The target is pyrin, with the sequence: MAKTPSDHLLSTLEELVPYDFEKFKFKLQNTSVQKEHSRIPRSQIQRARPVKMATLLVTYYGEEYAVQLTLQVLRAINQRLLAEELHRAAIQGHWRHLAQG

The starting binder is: SSQEILKELLEKAKKEDDKEKLFEIVARIISVAMESEDEEADEYMKELNEILEEKFGMSEKEIKEFQDEAFDVMYKRRAQQ

A model of the two together, with the target as the first chain:
Amino acid sequence: MAKTPSDHLLSTLEELVPYDFEKFKFKLQNTSVQKEHSRIPRSQIQRARPVKMATLLVTYYGEEYAVQLTLQVLRAINQRLLAEELHRAAIQGHWRHLAQG
Amino acid sequence: SSQEILKELLEKAKKEDDKEKLFEIVARIISVAMESEDEEADEYMKELNEILEEKFGMSEKEIKEFQDEAFDVMYKRRAQQ
């Protein structure tokens, strides 16, 4: 069964221990987003647990940009292995979708 | 309000010459900014970065490390309360 981008984001965020998840939220709040996107409201970020965060990222930014932004933030909080895992999943999923189109 | 508190803390940071005291001010700025629902908190965080760079000569890497350490202290203090 193929995982969705939301599933991959959730899996990645759930591996963050509480300290790192709070740091992820802090860095996400302070990360600039492209003008065409509405920012996730600060209150939603502050209250989000991993499931809600994954949903919010995809809802506000779409699948591709949500993954790109998540990779950026993971690298900023020194979560190199998680970023590499998410990156590989995104390439594999993106490649399969592009190959079918 | 968080906006008034952040403005006050930023003014204190601008006047502070002692790096240990600056660290405490930055930890408090981060704590207040994280709790703030006010979107202007982003602008105050940018101003903090400017102060660290311009007044204290910190590189981007040094600012990141300084703020990461302040975040850690703030988080640990909240866990003890």

None of these binders has been made or tested; their structures and binding effects are all computed predictions.

What is the verdict on p.Glu39Tyr in the binder: tighter, looser or the same binding?

Result: Predicted to be looser than the starting design, our first baseline. In the binder's third helix, Glu39 rests against pyrin's Arg42 and hydrogen-bonds to its backbone. Tyrosine touches pyrin's Gln29, Arg39 and Arg42, but bonds to the backbone of Ile40 instead. The wider contact may not repay the loss of the original bond and of a negative charge near arginines.

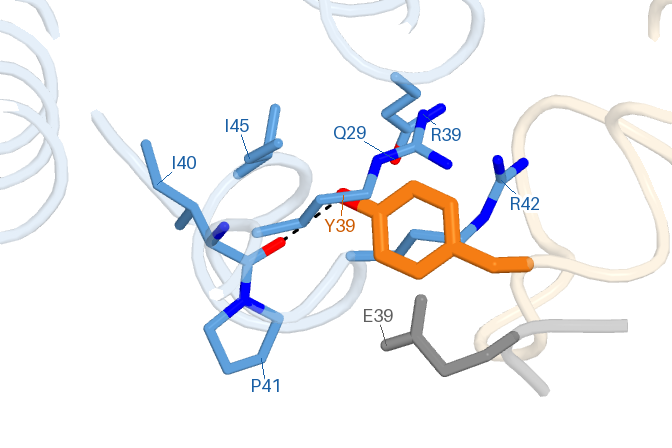
The p.Glu39Tyr substitution, old side chain gray and new one orange, with pyrin residues including Arg39, Ile40 and Arg42 in blue. The close-ups each come from a single predicted structure, whose polar contacts are dashed; only those that persist from model to model count as bonds in the text.

Up, down or flat: where does binding go after p.Ala41Asn?

Result: Down, by prediction. Ala41, also in the binder's third helix, only grazes pyrin's Arg42, whereas asparagine presses against it. Other contacts appear nearby, but the binder's Ser36 loses its backbone hydrogen bond to that arginine, suggesting that the larger side chain disturbs a useful arrangement.

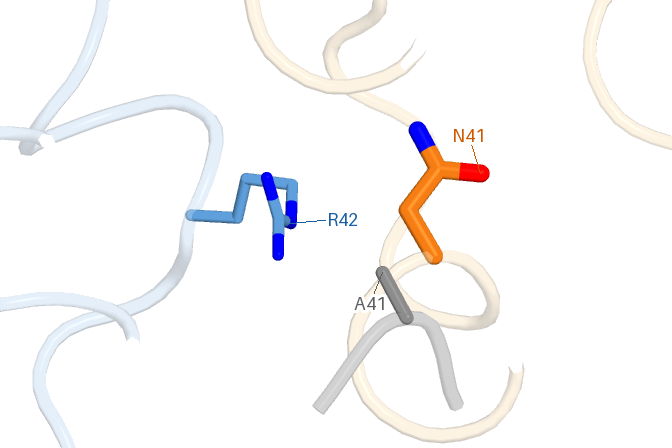
The p.Ala41Asn substitution beside pyrin's Arg42.

Is the binder worse than the baseline after p.Tyr75His?

Result: Yes, it is expected to bind worse. Tyr75, in the binder's fourth helix, lies against pyrin's Tyr19 and Glu22, while the smaller histidine keeps only Tyr19. The binder also loses Asp68's salt bridge to pyrin's Lys23 and Asp72's contact with pyrin's Tyr19, so the tyrosine may help seat this whole stretch.

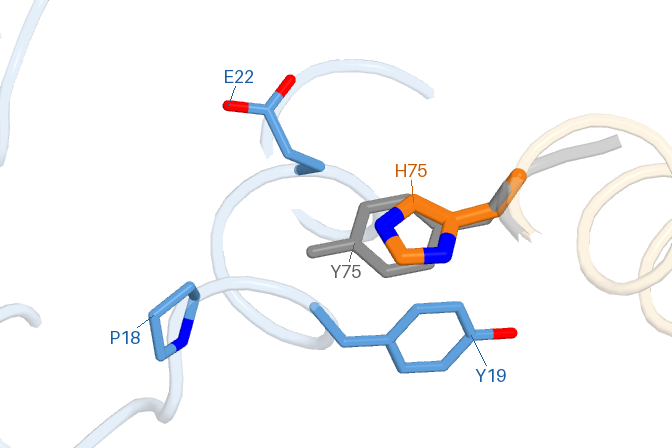
The p.Tyr75His substitution with pyrin's Pro18, Tyr19 and Glu22.

Does p.Ala41Asp weaken or strengthen the binder's grip?

Result: It weakens the predicted grip. An acid near pyrin's Arg42 sounds attractive, but aspartate, like alanine, merely brushes it and forms no salt bridge. The contacts do not explain the decline.

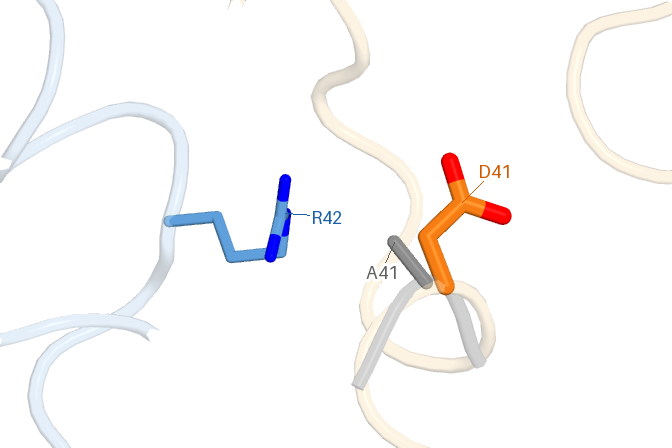
The p.Ala41Asp substitution next to pyrin's Arg42.

Tighter, looser or the same with p.Ala33Gly, p.Glu35Lys, p.Ala41Val and p.Phe71Trp together?

Result: Looser, as modelled. On the binder, Gly33 adds a backbone hydrogen bond to pyrin's Gln46, which Lys35, like the glutamate before it, hardly reaches. Tryptophan keeps the phenylalanine's partners, and valine leans on pyrin's Arg42. Despite gains elsewhere, the binder's Ser36 again loses its bond to that arginine, and its Met45 and Asp68 lose packing. No single substitution can be blamed.

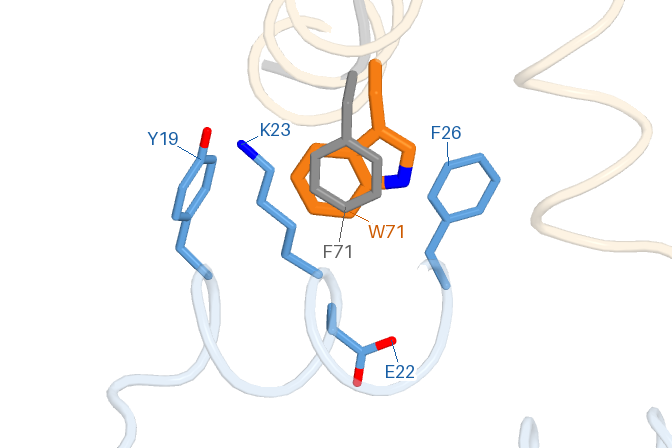
The p.Phe71Trp substitution among pyrin's Tyr19, Glu22, Lys23 and Phe26.

Is binding up, down or flat after p.Asp68Glu?

Result: Far down, in the prediction. Asp68, in the binder's fourth helix, forms salt bridges with pyrin's Lys23 and Lys27. Glutamate keeps the charge and is just a carbon longer, yet the variant cannot be placed reliably on pyrin. Side-chain geometry seems to matter here as well as charge.

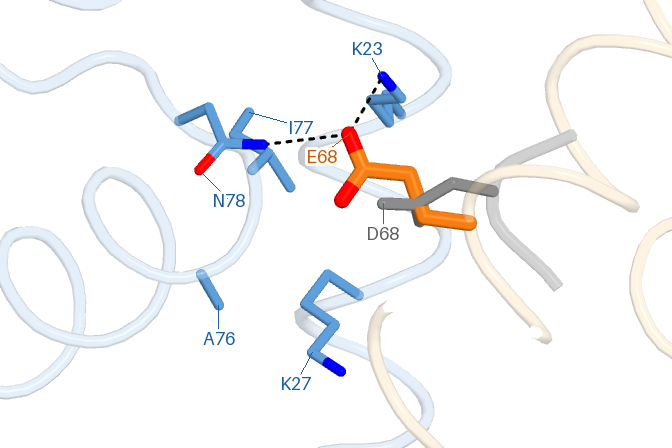
The p.Asp68Glu substitution near pyrin's Lys23, Lys27 and Ala76.

Does p.Ala41Tyr make a worse binder than the baseline?

Result: Yes, predicted binding is far worse. With a bulky ring replacing the methyl group near pyrin's Arg42, no dependable bound arrangement emerges. Alongside the asparagine and aspartate results, this suggests that the position favors a small side chain.

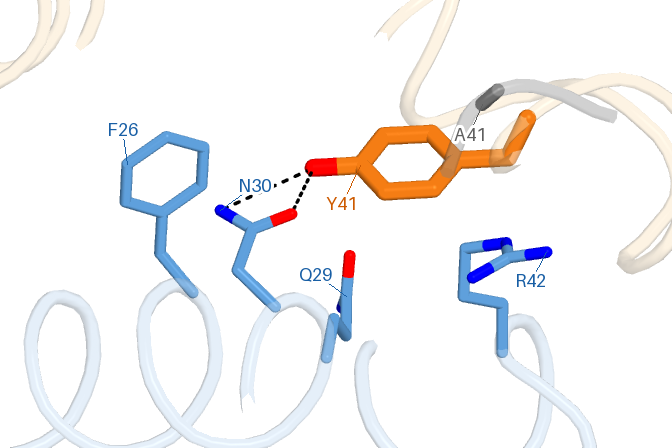
The p.Ala41Tyr substitution with pyrin's Phe26, Gln29, Asn30 and Arg42.

Would p.Gln3Pro weaken or strengthen the hold on pyrin?

Result: It strengthens the computed hold, and this variant becomes the baseline. Neither glutamine nor proline makes lasting contact with pyrin from the start of the binder's first helix, so the interface offers no explanation. Proline often suits a helix's first turn, making an effect on the binder's own structure possible.

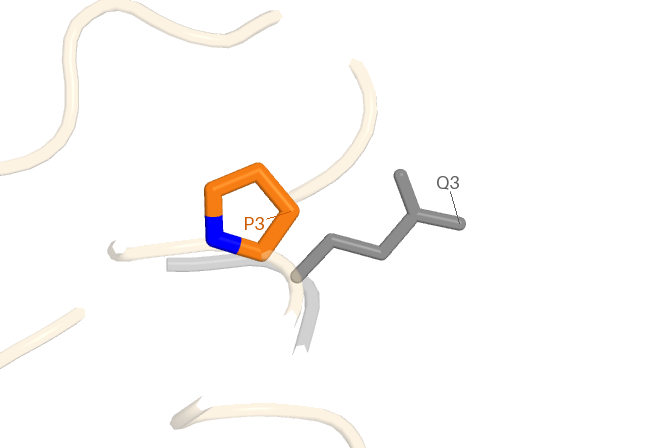
The p.Gln3Pro substitution, with no pyrin residue close enough to draw.

What is the call on p.Glu35Leu: tighter, looser or the same?

Result: Predicted to be looser than the new baseline. Glu35, in the binder's second helix, scarcely meets pyrin's Gln46, and the same goes for leucine. The hydrophobic side chain gains no packing against pyrin, but the contacts leave the loss unexplained.

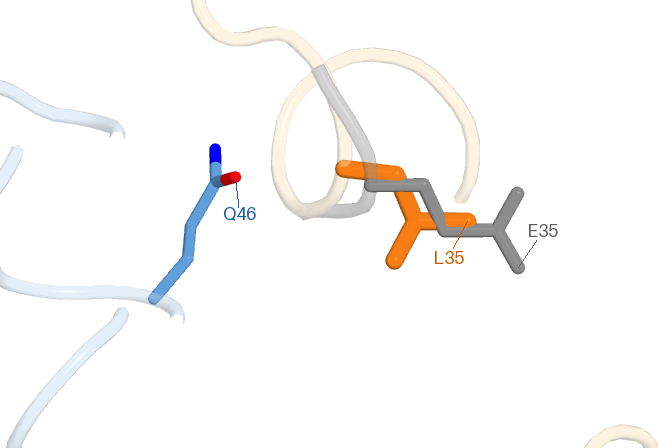
The p.Glu35Leu substitution beside pyrin's Gln46.

Up, down or flat: how does binding respond to p.Ser36Glu, p.Glu39Asp, p.Asp68Tyr and p.Phe71Trp?

Result: Predicted binding is sharply down. In the baseline, the binder's loop residue Ser36 and nearby Glu39 hydrogen-bond to pyrin's Arg42, while its Asp68 and Phe71 meet the helix carrying pyrin's Lys23. The variant has no trustworthy placement from which to read new contacts. Removing the charge from the binder's Asp68 is a plausible cause, though it is not isolated here.

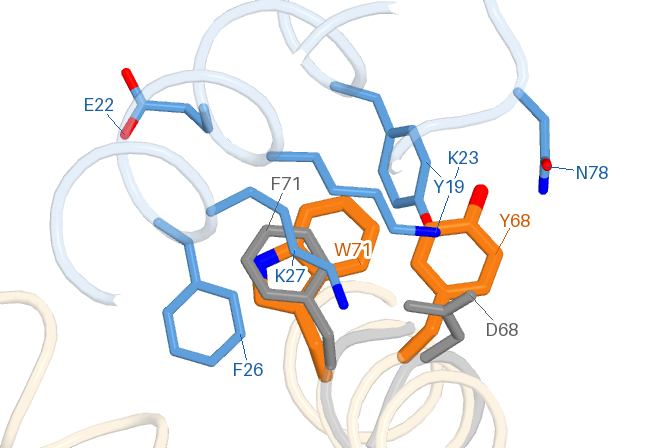
The p.Phe71Trp and p.Asp68Tyr substitutions, laid onto the baseline's pose near pyrin's Tyr19, Lys23, Phe26 and Lys27.

Is the binder any worse than the baseline with p.Phe71Leu?

Result: Yes, it is predicted to bind far worse. From the binder's fourth helix, Phe71 nestles among pyrin's Tyr19, Glu22, Lys23 and Phe26. Leucine is still hydrophobic, but leaves the binder's position uncertain. A broad, flat ring probably fills this partly aromatic patch in a way that a smaller, branched chain cannot.

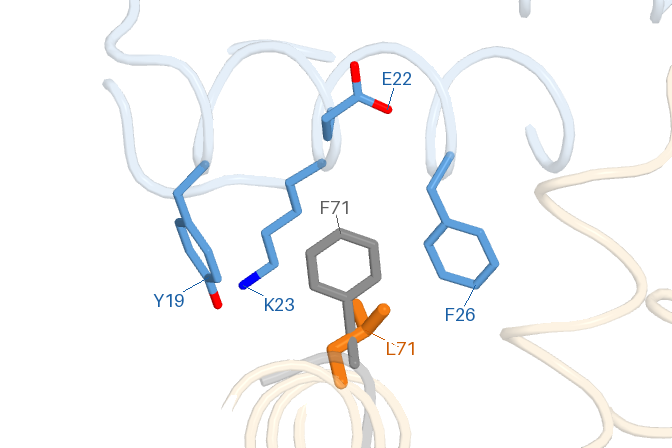
The p.Phe71Leu substitution, laid onto the baseline's pose among pyrin's Tyr19, Glu22, Lys23 and Phe26.

Is the grip weakened or strengthened by p.Asp42Tyr?

Result: Strengthened, as modelled, so it joins p.Gln3Pro in the baseline. Asp42, in the binder's third helix, forms salt bridges with pyrin's Arg39 and Arg42. Tyrosine gives these up and lies against pyrin's Asn30, Ser32 and Arg39. Salt bridges must compete with water, and the surface covered by the ring may be worth more here.

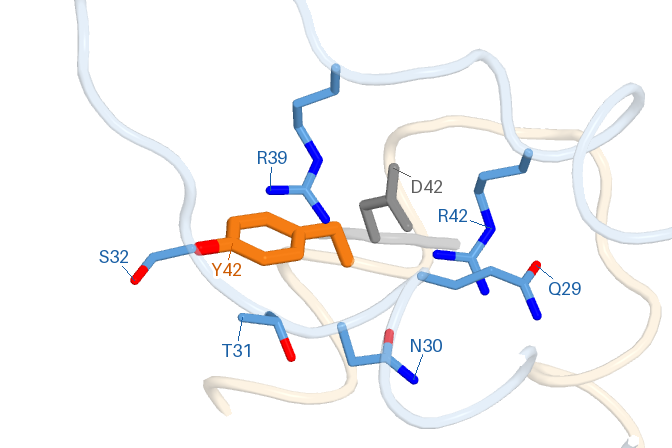
The p.Asp42Tyr substitution with pyrin's Asn30, Ser32, Arg39 and Arg42.

Does p.Glu35Ser leave binding tighter, looser or the same?

Result: About the same, by prediction, and the baseline stays. Serine skims pyrin's Gln46 just as glutamate does. The negative charge appears dispensable, so its removal alone is unlikely to explain the earlier leucine result.

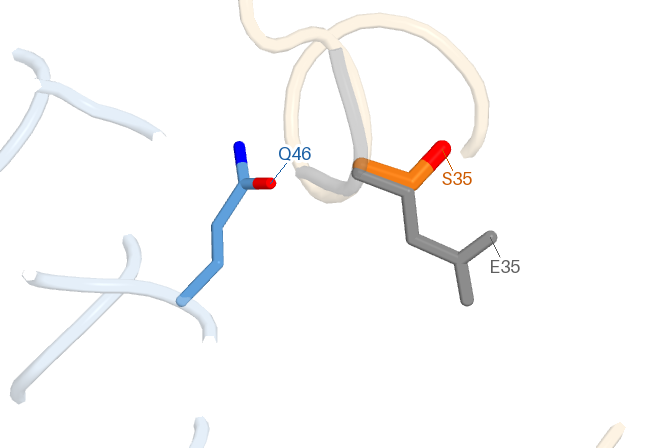
The p.Glu35Ser substitution next to pyrin's Gln46.

Up, down or flat for binding with p.Ala33Lys?

Result: Steeply down, in the prediction. Ala33, in the binder's second helix, sits close enough to hydrogen-bond to pyrin's Arg42 through its backbone. With lysine, no convincing complex emerges. A long, positive side chain may both crowd this spot and repel the arginine.

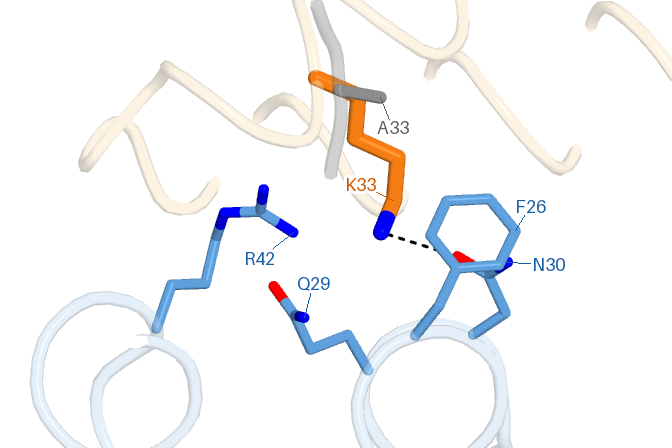
The p.Ala33Lys substitution near pyrin's Phe26, Gln29, Asn30 and Arg42.

Is a variant with p.Glu35His, p.Asp68Leu, p.Asp72Phe and p.Tyr75Leu worse than the baseline?

Result: Yes, its expected binding is far worse. Its placement is too uncertain to assign contacts. The binder's Glu35 and Asp72 have little contact to lose, but leucine cannot reproduce its Asp68 salt bridges or the ring that its Tyr75 sets against pyrin's Tyr19 and Glu22. Either loss could contribute, though the substitutions cannot be separated.

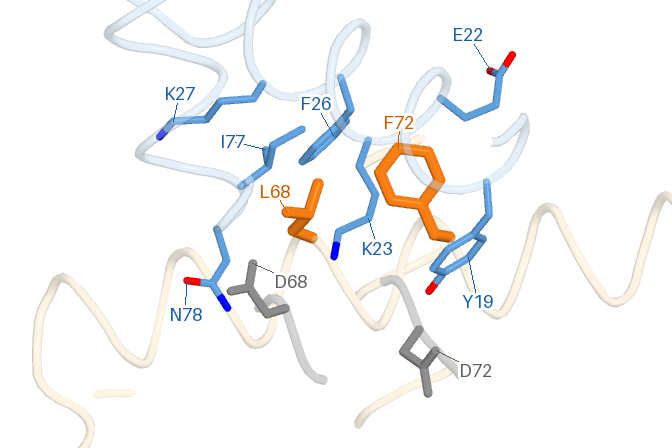
The p.Asp68Leu and p.Asp72Phe substitutions with pyrin's Tyr19, Lys23, Phe26 and Lys27.

Do p.Ile30Val, p.Ala33Ser, p.Glu35Ser and p.Glu39Asp together weaken or strengthen the grip?

Result: They strengthen the predicted grip, and all four enter the baseline. The binder's Ser33 keeps the backbone hydrogen bond to pyrin's Arg42 and adds a bond from its hydroxyl. The binder's Asp39 still bonds to that arginine's backbone, though it no longer rests against the residue.

In the binder's second helix, Val30 preserves isoleucine's contact with pyrin's Phe26, and Ser35 stays at the fringe near pyrin's Gln46. The binder's Met45 loses touch with that phenylalanine. The new hydroxyl bond is an appealing explanation, but the credit belongs to the set.

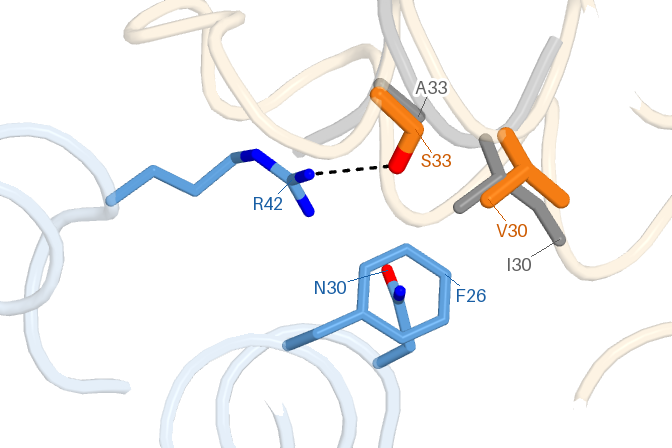
The p.Ala33Ser and p.Ile30Val substitutions with pyrin's Phe26, Asn30 and Arg42.

What is the verdict on p.Lys7Asp, p.Arg28Asn, p.Glu65Asp and p.Val73Thr: tighter, looser or the same?

Result: Computed binding is about the same, and none is carried forward. These positions in the binder's first, second and fourth helices have no persistent contact with pyrin before or after, which fits the lack of a net effect.

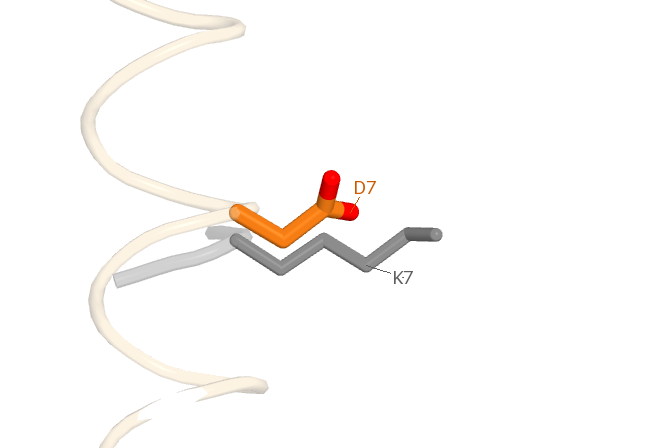
The p.Lys7Asp substitution, with no pyrin residue near enough to show.

Does binding go up, go down or stay flat after p.Asp68Trp?

Result: Down, as modelled, so the baseline stands. Tryptophan spreads across pyrin's Lys23, Phe26, Lys27 and Ile77 and hydrogen-bonds to the backbone of its Ala76. However, the salt bridges to the lysines disappear, and the binder's Asp39 and Ala41 lose their bond and packing, respectively, with pyrin's Arg42. The added surface apparently cannot replace a short, well-placed acid.

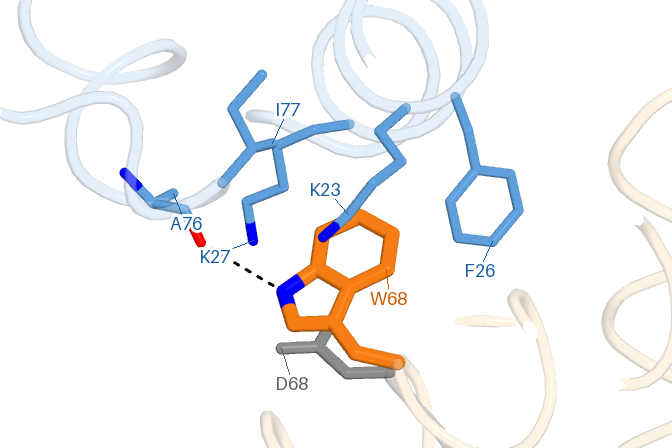
The p.Asp68Trp substitution among pyrin's Lys23, Phe26, Lys27, Ala76 and Ile77.

The best design overall carries p.Gln3Pro, p.Ile30Val, p.Ala33Ser, p.Glu35Ser, p.Glu39Asp and p.Asp42Tyr. It is predicted to bind far better than the start, with a confidently modelled interface.

Its sequence is: SSPEILKELLEKAKKEDDKEKLFEIVARIVSVSMSSEDDEAYEYMKELNEILEEKFGMSEKEIKEFQDEAFDVMYKRRAQQ

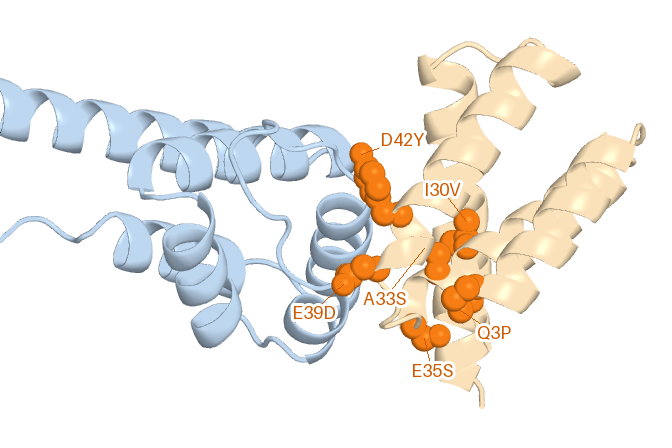
The whole final complex, with pyrin pale blue, the binder pale orange and side chains that differ from the start as orange spheres.

The predictions favor a binder that engages two regions of pyrin. Around pyrin's Arg42, they favor small side chains and hydrogen bonding: the binder's Ser33, Ser36 backbone and acidic Asp39 all bond to this residue, with Ala41 tucked alongside. Nearby, the binder's Glu37 pairs with pyrin's Arg47, and an aromatic Tyr42 on the binder covers pyrin's Asn30 and Arg39.

Along pyrin's helix from Tyr19 to Lys27, they favor hydrophobic packing beside a precisely placed charge. The binder's Val30 and Met34 meet pyrin's Phe26, while the binder's Phe71 and Tyr75 supply rings and its short Asp68 pairs with the lysines. Just beyond, the binder's Lys64 bonds to the backbone of pyrin's Ala76, although, like the binder's Met34 and Glu37, it is never varied.

On the binder, the predictions argue against lysine at 33, leucine at 35, tyrosine at 39, enlarging Ala41, shrinking Phe71 or Tyr75, and replacing Asp68, even with glutamate. Extra contact alone is a poor guide to predicted binding, particularly when it costs a hydrogen bond to pyrin's Arg42.